Mutations in a minibinder directed at an ester cyclase from a Chloroflexota bacterium

Target sequence: MTDTEANKALVRRFFDEVMNEGRLDLVDEIFAPEYVNRHAHPGQQPGPDGVRQLVTNVRRAFPDLVETVDDLVAEGDRVGLRLTLRGTHLGAFRGAEATGKRVEVMGMAIVRVEGDRIAEGWFFFDREAMWEQLGIDPPAR

Starting binder: MSRREEEELRRELIRVIRRMARSHSRSPRLFEAQLPRFSLSFLRALYRFWRVFIERSGSASPALRRDFERFRALARRRR

The predicted pose of the binder on its target:
């Protein structure tokens, strides 16, 4: 497997096994200790602990969550991707109580891989579409 | 495609991606710093991903639409 193919596989493992299956035990294998999410919510911890916190919170809000990697490209130590998040809003999320509504929200990301772990990420989700589909006003910034 | 044409296409592509990142990111500066490091091929892939994102959101600003049109025009001129 080439370095770029290995980097793509690492990214797919995160979504397939951690996000979609809840395998939090894999987070330390996939993310570097010094991992930084450049678009982290202000209260998110750095490193693997922050990833576990994020995944736990999102899966509680959307227990049937599926994030599908729609497109993937790799070059050097970078992986770019487009993804679609689908789920039913059955738990509290960003201060909004469960609405019971289904969501389908697109996202994009670029990650930097260092060694065999993700070290840095830039994640972009269509937050406007999320709040529109939930039928609630977005929270104050 | 000539070297000059490639550089022009890169500049416009980076400009479009930068605008998209600024409209959807709380911390776009660090992301923007990465863009000059990418090949034209990688930037084209990112543009395609972000274009689908923007088109499906329905929230593209007039300025962003003009950027898309400019880039599409430049891309059509290449061989």
């Amino acid at each position: 497997m080439t370095d770029t193919e290995a980097n793509k596989a690492l990214v797919r493992r995160f979504f397939d096994e951690v996000m979609n299956e809840g395998r939090l035990d894999l987070v330390d294998e996939i993310f570097a200790p010094e991992y930084v999410n450049r678009h982290a919510h202000p209260g998110q911890q750095p490193g693997p602990d922050g990833v576990r916190q994020l995944v736990t919170n999102v899966r509680r809000a959307f227990p049937d969550l599926v994030e599908t990697v729609d497109d993937l490209v790799a070059e050097g130590d970078r992986v770019g991707l487009r993804l679609t998040l689908r789920g039913t809003h059955l738990g509290a999320f960003r201060g909004a109580e469960a609405t019971g509504k289904r969501v389908e929200v697109m996202g994009m990301a670029i990650v930097r891989v260092e060694g065999d772990r993700i070290a840095e990420g830039w994640f972009f989700f269509d937050r406007e579409a999320m709040w529109e589909q939930l039928g609630i006003d977005p929270p104050a910034r | 495609m000539s070297r000059r044409e490639e550089e022009e296409l890169r500049r416009e592509l980076i400009r479009v991606i930068r605008r998209m990142a600024r409209s959807h990111s709380r911390s776009p500066r660090l992301f923007e710093a990465q863009l000059p490091r990418f090949s034209l091929s990688f930037l084209r892939a990112l543009y395609r991903f972000w274009r689908v994102f923007i088109e499906r959101s329905g929230s593209a600003s007039p300025a962003l639409r003009r950027d898309f049109e400019r880039f599409r025009a430049l891309a059509r001129r290449r061989r």

The site on the ester cyclase was a sheet surface with adjoining loops. The binder's three helices covered the target's hydrophobic V73, M106, M108, I110, W122 and F124, among the charged D71, E75, R78, R82 and D126, while a binder loop reached the target's H39. All structures and binding outcomes were computed, not measured.

1. Introducing R26->Y, F31->Y and R56->M into the binder greatly decreased its predicted affinity. No reliable complex was modelled. Binder R26 had hydrogen-bonded to the target backbone at H39 and A40, F31 had packed against I110, W122 and F124, and R56 against M106. A hydroxyl may have been unwelcome in the hydrophobic surroundings of F31, but no mutation was isolated.

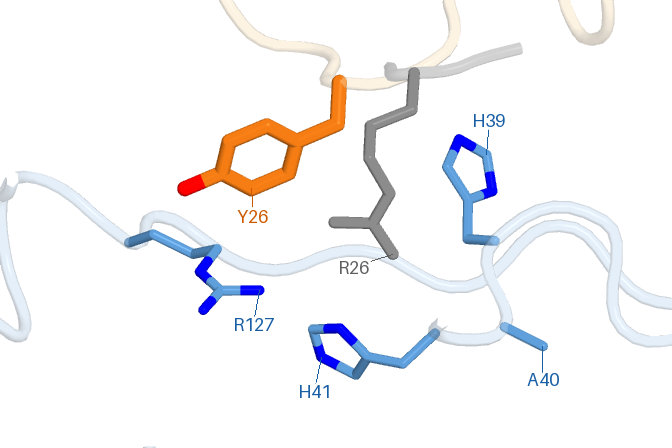
R26->Y near target H39, A40 and R127, with the old side chain gray, the new one orange and target residues blue. These views use one predicted model apiece and draw its polar contacts as dashes; a bond that most other predictions lack is treated as absent in the text.

2. The predicted binding of the S39->D, F53->A variant fell far short of the starting design's. Its placement was uncertain. Binder S39 had hydrogen-bonded to target E75, which an aspartate would probably repel, and alanine removed the ring that had rested on target M106 and D126.

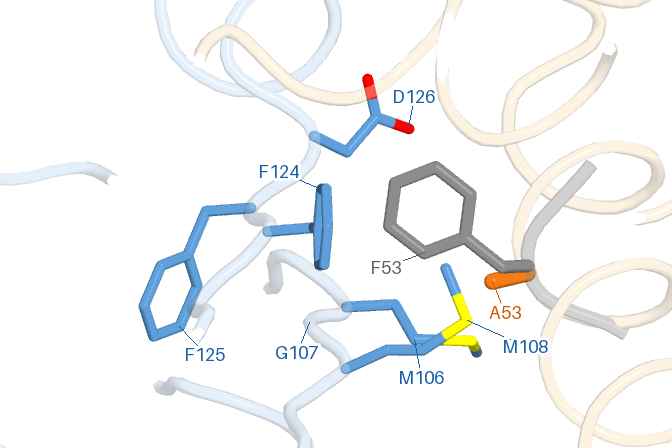
F53->A, overlaid on the earlier pose, with target M106, M108 and D126.

3. Scoring of S41->P, F42->L and F53->Q placed the variant far below the starting design. Again no dependable pose emerged. Binder S41 had lacked stable contacts, but F42 had covered target V73, A74, E75 and R78. The smaller leucine may have covered them poorly, although any of the three mutations could have contributed.

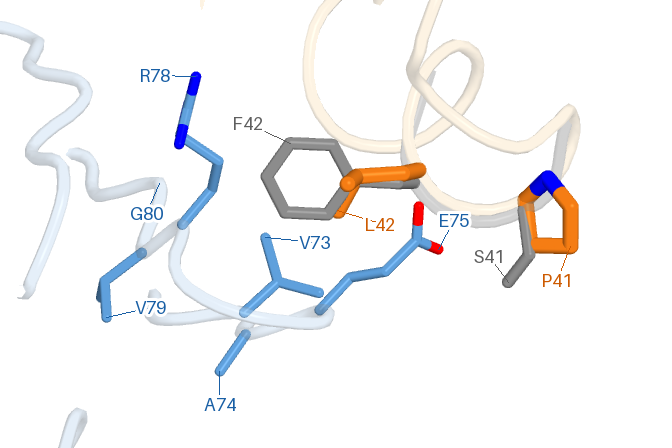
F42->L and S41->P, overlaid on the earlier pose, with target V73, E75 and R78.

4. Introducing H24->F and Q34->E increased predicted affinity. In helix 2, binder E34 turned a hydrogen bond with target R78 into a salt bridge and still packed against W122. F24, in helix 1, only grazed target F124 and D126, so charge pairing was the more evident explanation. Both mutations were carried forward.

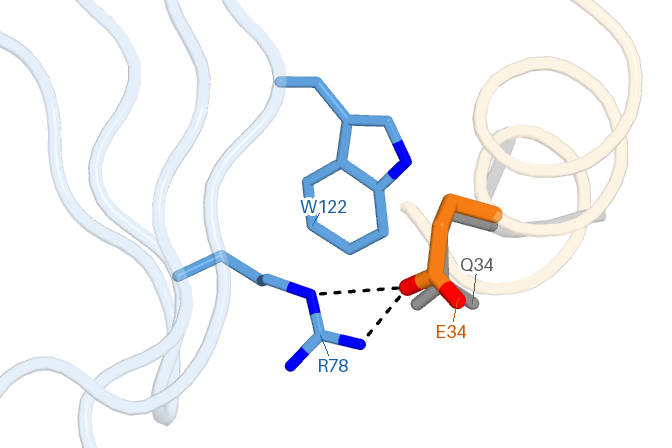
Q34->E with target R78 and W122.

5. The M20->Y, A45->Q, S57->T variant was predicted to bind much more weakly than the best design so far. Binder position 20 remained without stable contacts, Q45 lay against target V73 as alanine had, and T57 packed against D126 instead of hydrogen-bonding to it. These modest changes did not explain so large a decline.

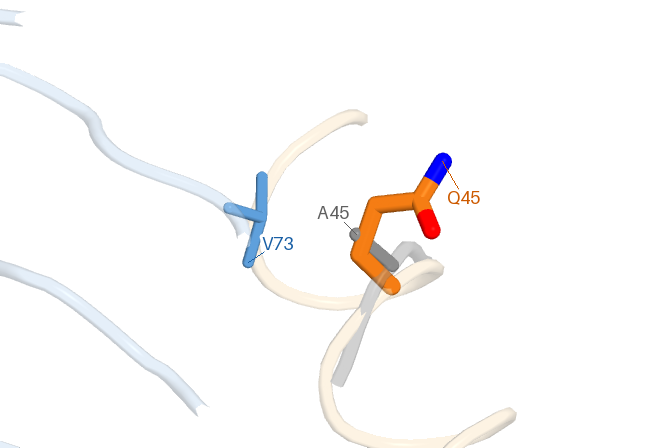
A45->Q with target V73.

6. Scoring of F42->L, A45->G and R56->Q placed the variant far below the best design so far. Binder L42 met target R78 instead of V73, A74 and E75, and G45 scarcely reached V73. Q56 kept its contact with M106. Thinner coverage of V73 plausibly contributed, and glycine may also have destabilized helix 3.

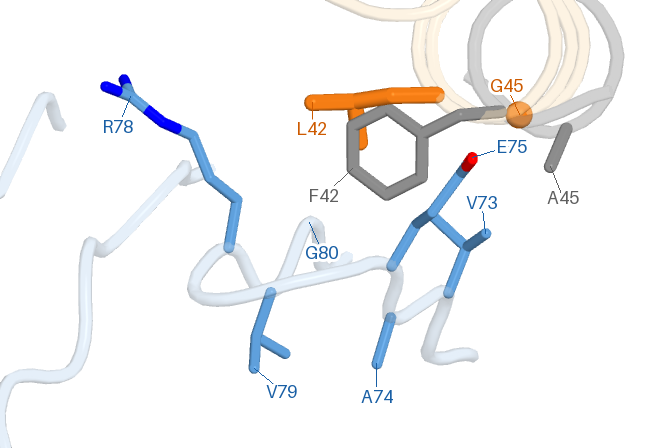
F42->L and A45->G with target V73, A74, E75 and R78.

7. Introducing R29->E, L30->S and S57->A increased predicted affinity. Binder S30 exchanged leucine's packing against target R38 for a hydrogen bond to W122, a possible source of the gain. E29 made no lasting contact, and A57 rested on D126, giving up serine's hydrogen bond. Elsewhere, binder W50 gained a hydrogen bond to the backbone of target L81. All three mutations were retained.

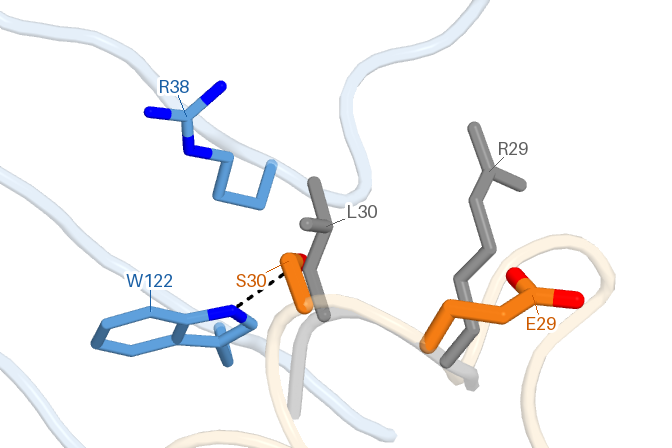
L30->S and R29->E with target R38 and W122.

8. In prediction, the A21->G, S25->G, L46->I variant underperformed the best design so far. Binder G21 nearly lost contact with target F124, and G25 gave up both packing there and a hydrogen bond to H39. I46 stayed on I110 but shifted from G80 to M108. The glycines probably left F124 less well covered.

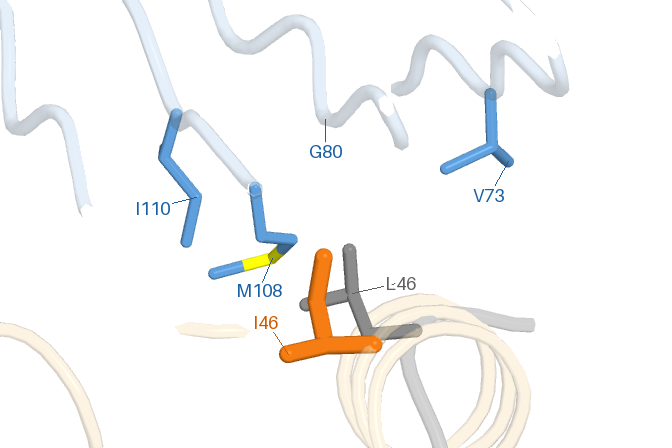
L46->I with target G80, M108 and I110.

9. Scoring of L46->M, F49->L and R56->M placed the variant below the best design so far. Binder M46 kept target I110 but lost G80, and M56 no longer held M106. L49 preserved phenylalanine's contacts with D71, L72 and V73 and added packing on L81 and R82. The losses along helix 3 may have outweighed that addition.

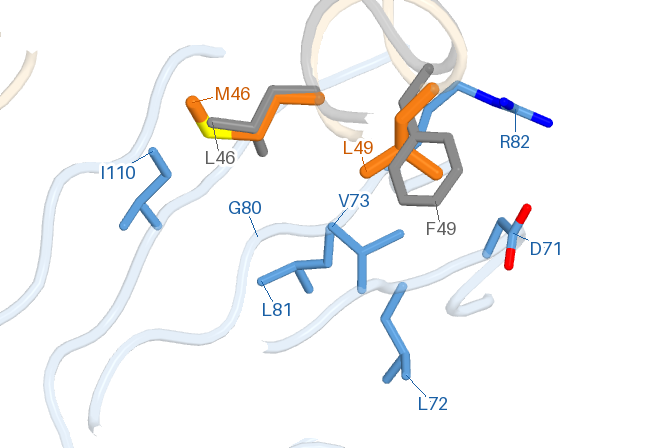
F49->L and L46->M with target D71, V73, G80, R82 and I110.

10. Introducing R26->L and S30->V sharply decreased predicted affinity. Binder R26 had only brushed target P42, and leucine found no stable partner. V30 packed against target R38 but could not hydrogen-bond to W122 as serine had, which made position 30 the likelier cause.

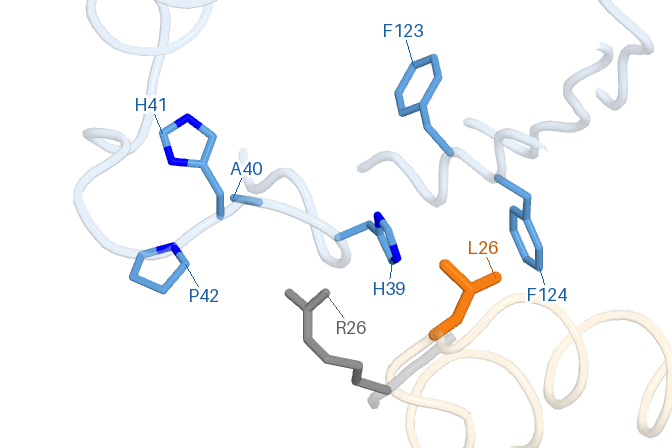
R26->L with target H39, A40 and P42.

11. The predicted binding of the A21->V, F24->V, F53->N variant paralleled that of the best design so far. Both binder valines maintained packing against target F124. N53 traded part of phenylalanine's packing for hydrogen bonds to target R82 and the backbone of L83 and G107, suggesting that an amide could serve here. The mutations were not retained.

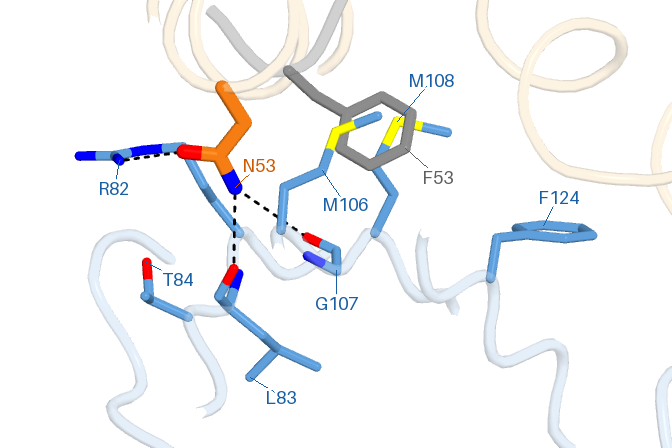
F53->N with target R82, L83, M106 and G107.

12. Scoring of R26->E, F42->S and F49->E placed the variant far below the best design so far. Binder E26 barely reached target R141, and S42 replaced broad aromatic packing with a hydrogen bond to E75. E49 formed a salt bridge with R82 but lay near the acidic D71 and left L72 and V73. Removing both rings from V73 probably cost more than the polar contacts returned.

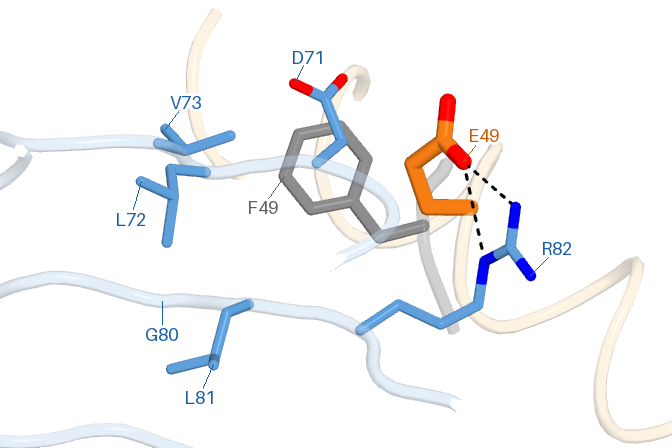
F49->E with target D71, L72, V73 and R82.

13. Introducing A21->W and S39->K decreased predicted affinity. Binder W21 reached target W122 as well as F124, but the nearby binder residues S25 and S27 lost their hydrogen bonds to H39, perhaps displaced by its bulk. K39 kept the backbone hydrogen bond to target E75 but lost the side-chain one, and formed no salt bridge despite its charge.

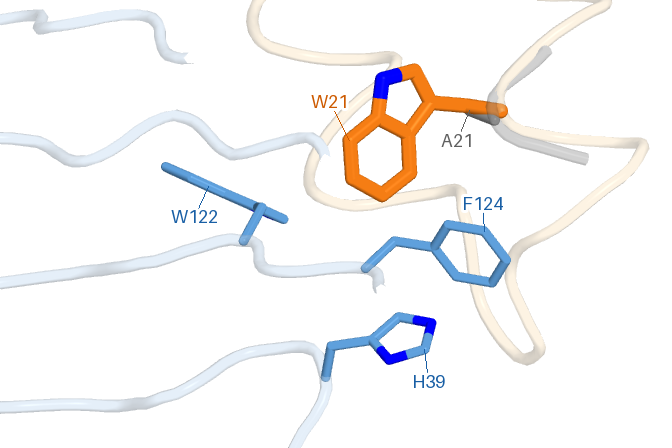
A21->W with target H39, W122 and F124.

14. The F24->H, S30->L, A57->S variant was predicted to bind far more weakly than the best design so far. All three mutations restored starting residues. Binder H24 still packed against target F124 and gained a backbone hydrogen bond to H39, while S57 hardly touched D126. L30 returned to R38 and lost the W122 hydrogen bond, echoing step 10 and supporting a preference for serine.

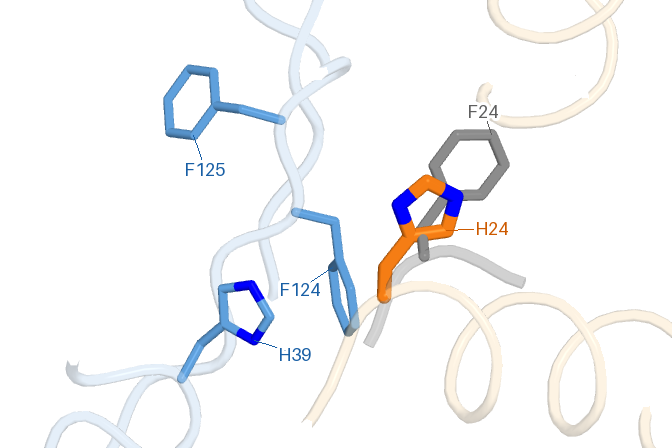
F24->H with target H39 and F124.

15. Scoring of F38->I and L46->K placed the variant far below the best design so far. No reliable complex was obtained. Binder F38 had packed against target R78 and I110, and L46 against G80 and I110. Lysine would probably have buried a charge on this nonpolar patch, and isoleucine may have lacked the ring's reach.

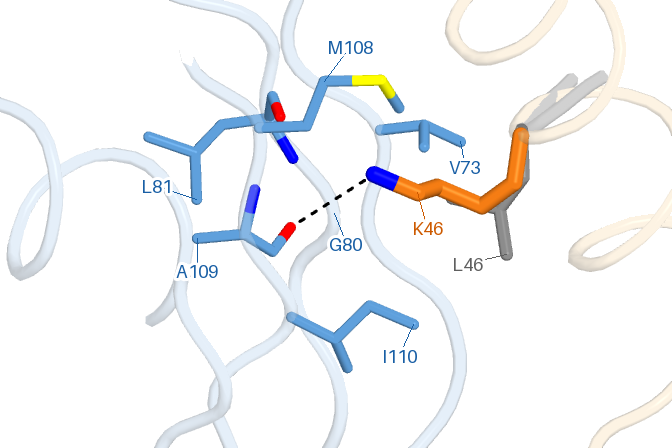
L46->K with target V73, G80, M108 and I110.

16. Introducing P28->V, F53->Q and S59->R increased predicted affinity. Binder R59 formed salt bridges with target D126, E128 and E132, where serine had hydrogen-bonded to D126 and touched E128. Q53 made the hydrogen bonds seen with asparagine in step 11 and kept phenylalanine's packing on M106 and M108, while V28 only grazed F124. Glutamine's success here suggested that the other mutations, or the earlier background, accounted for step 3. All three mutations were retained.

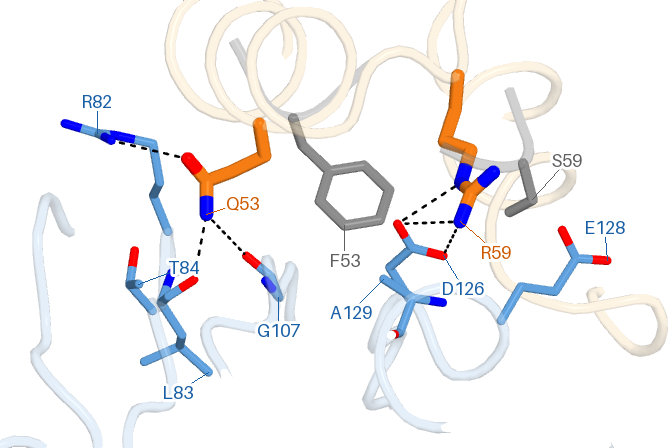
F53->Q and S59->R with target R82, L83, G107, D126 and E128.

The best design overall combined the mutations of steps 4, 7 and 16. It had a confidently modelled interface and was predicted to bind far better than the starting design.

Final binder: MSRREEEELRRELIRVIRRMARSFSRSVESFEAELPRFSLSFLRALYRFWRVQIERAGRASPALRRDFERFRALARRRR

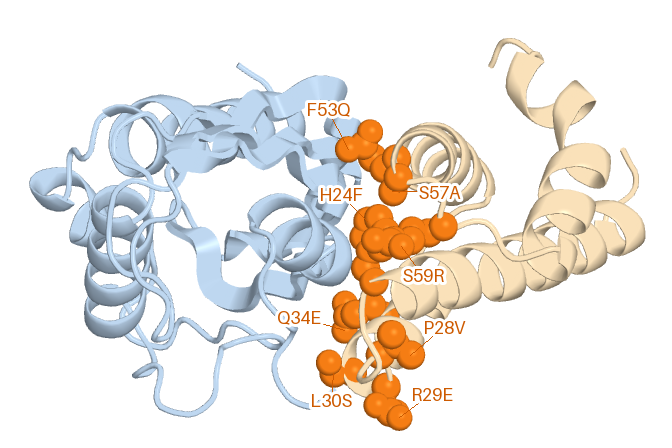
The final complex, with the target pale blue, the binder pale orange and side chains differing from the start as orange spheres.

Because mutations were always combined, preferences at single positions remained inferences. The predictions favored a hydrophobic centre: binder F31, F38, L46 and W50 over target I110, F42 and F49 over V73, and F24 with a compact residue at 21 against F124. Around it, they favored polar side chains matched to target partners: serine at binder position 30 for W122, glutamate at 34 for R78, serine at 39 for E75, an amide at 53 for R82 and the neighbouring backbone, and arginine at 59 for D126, E128 and E132. They disfavored variants with smaller side chains at 42 or 49, glycine at 21, 25 or 45, tryptophan at 21, valine or leucine at 30, or a charge at 39, 46 or 49.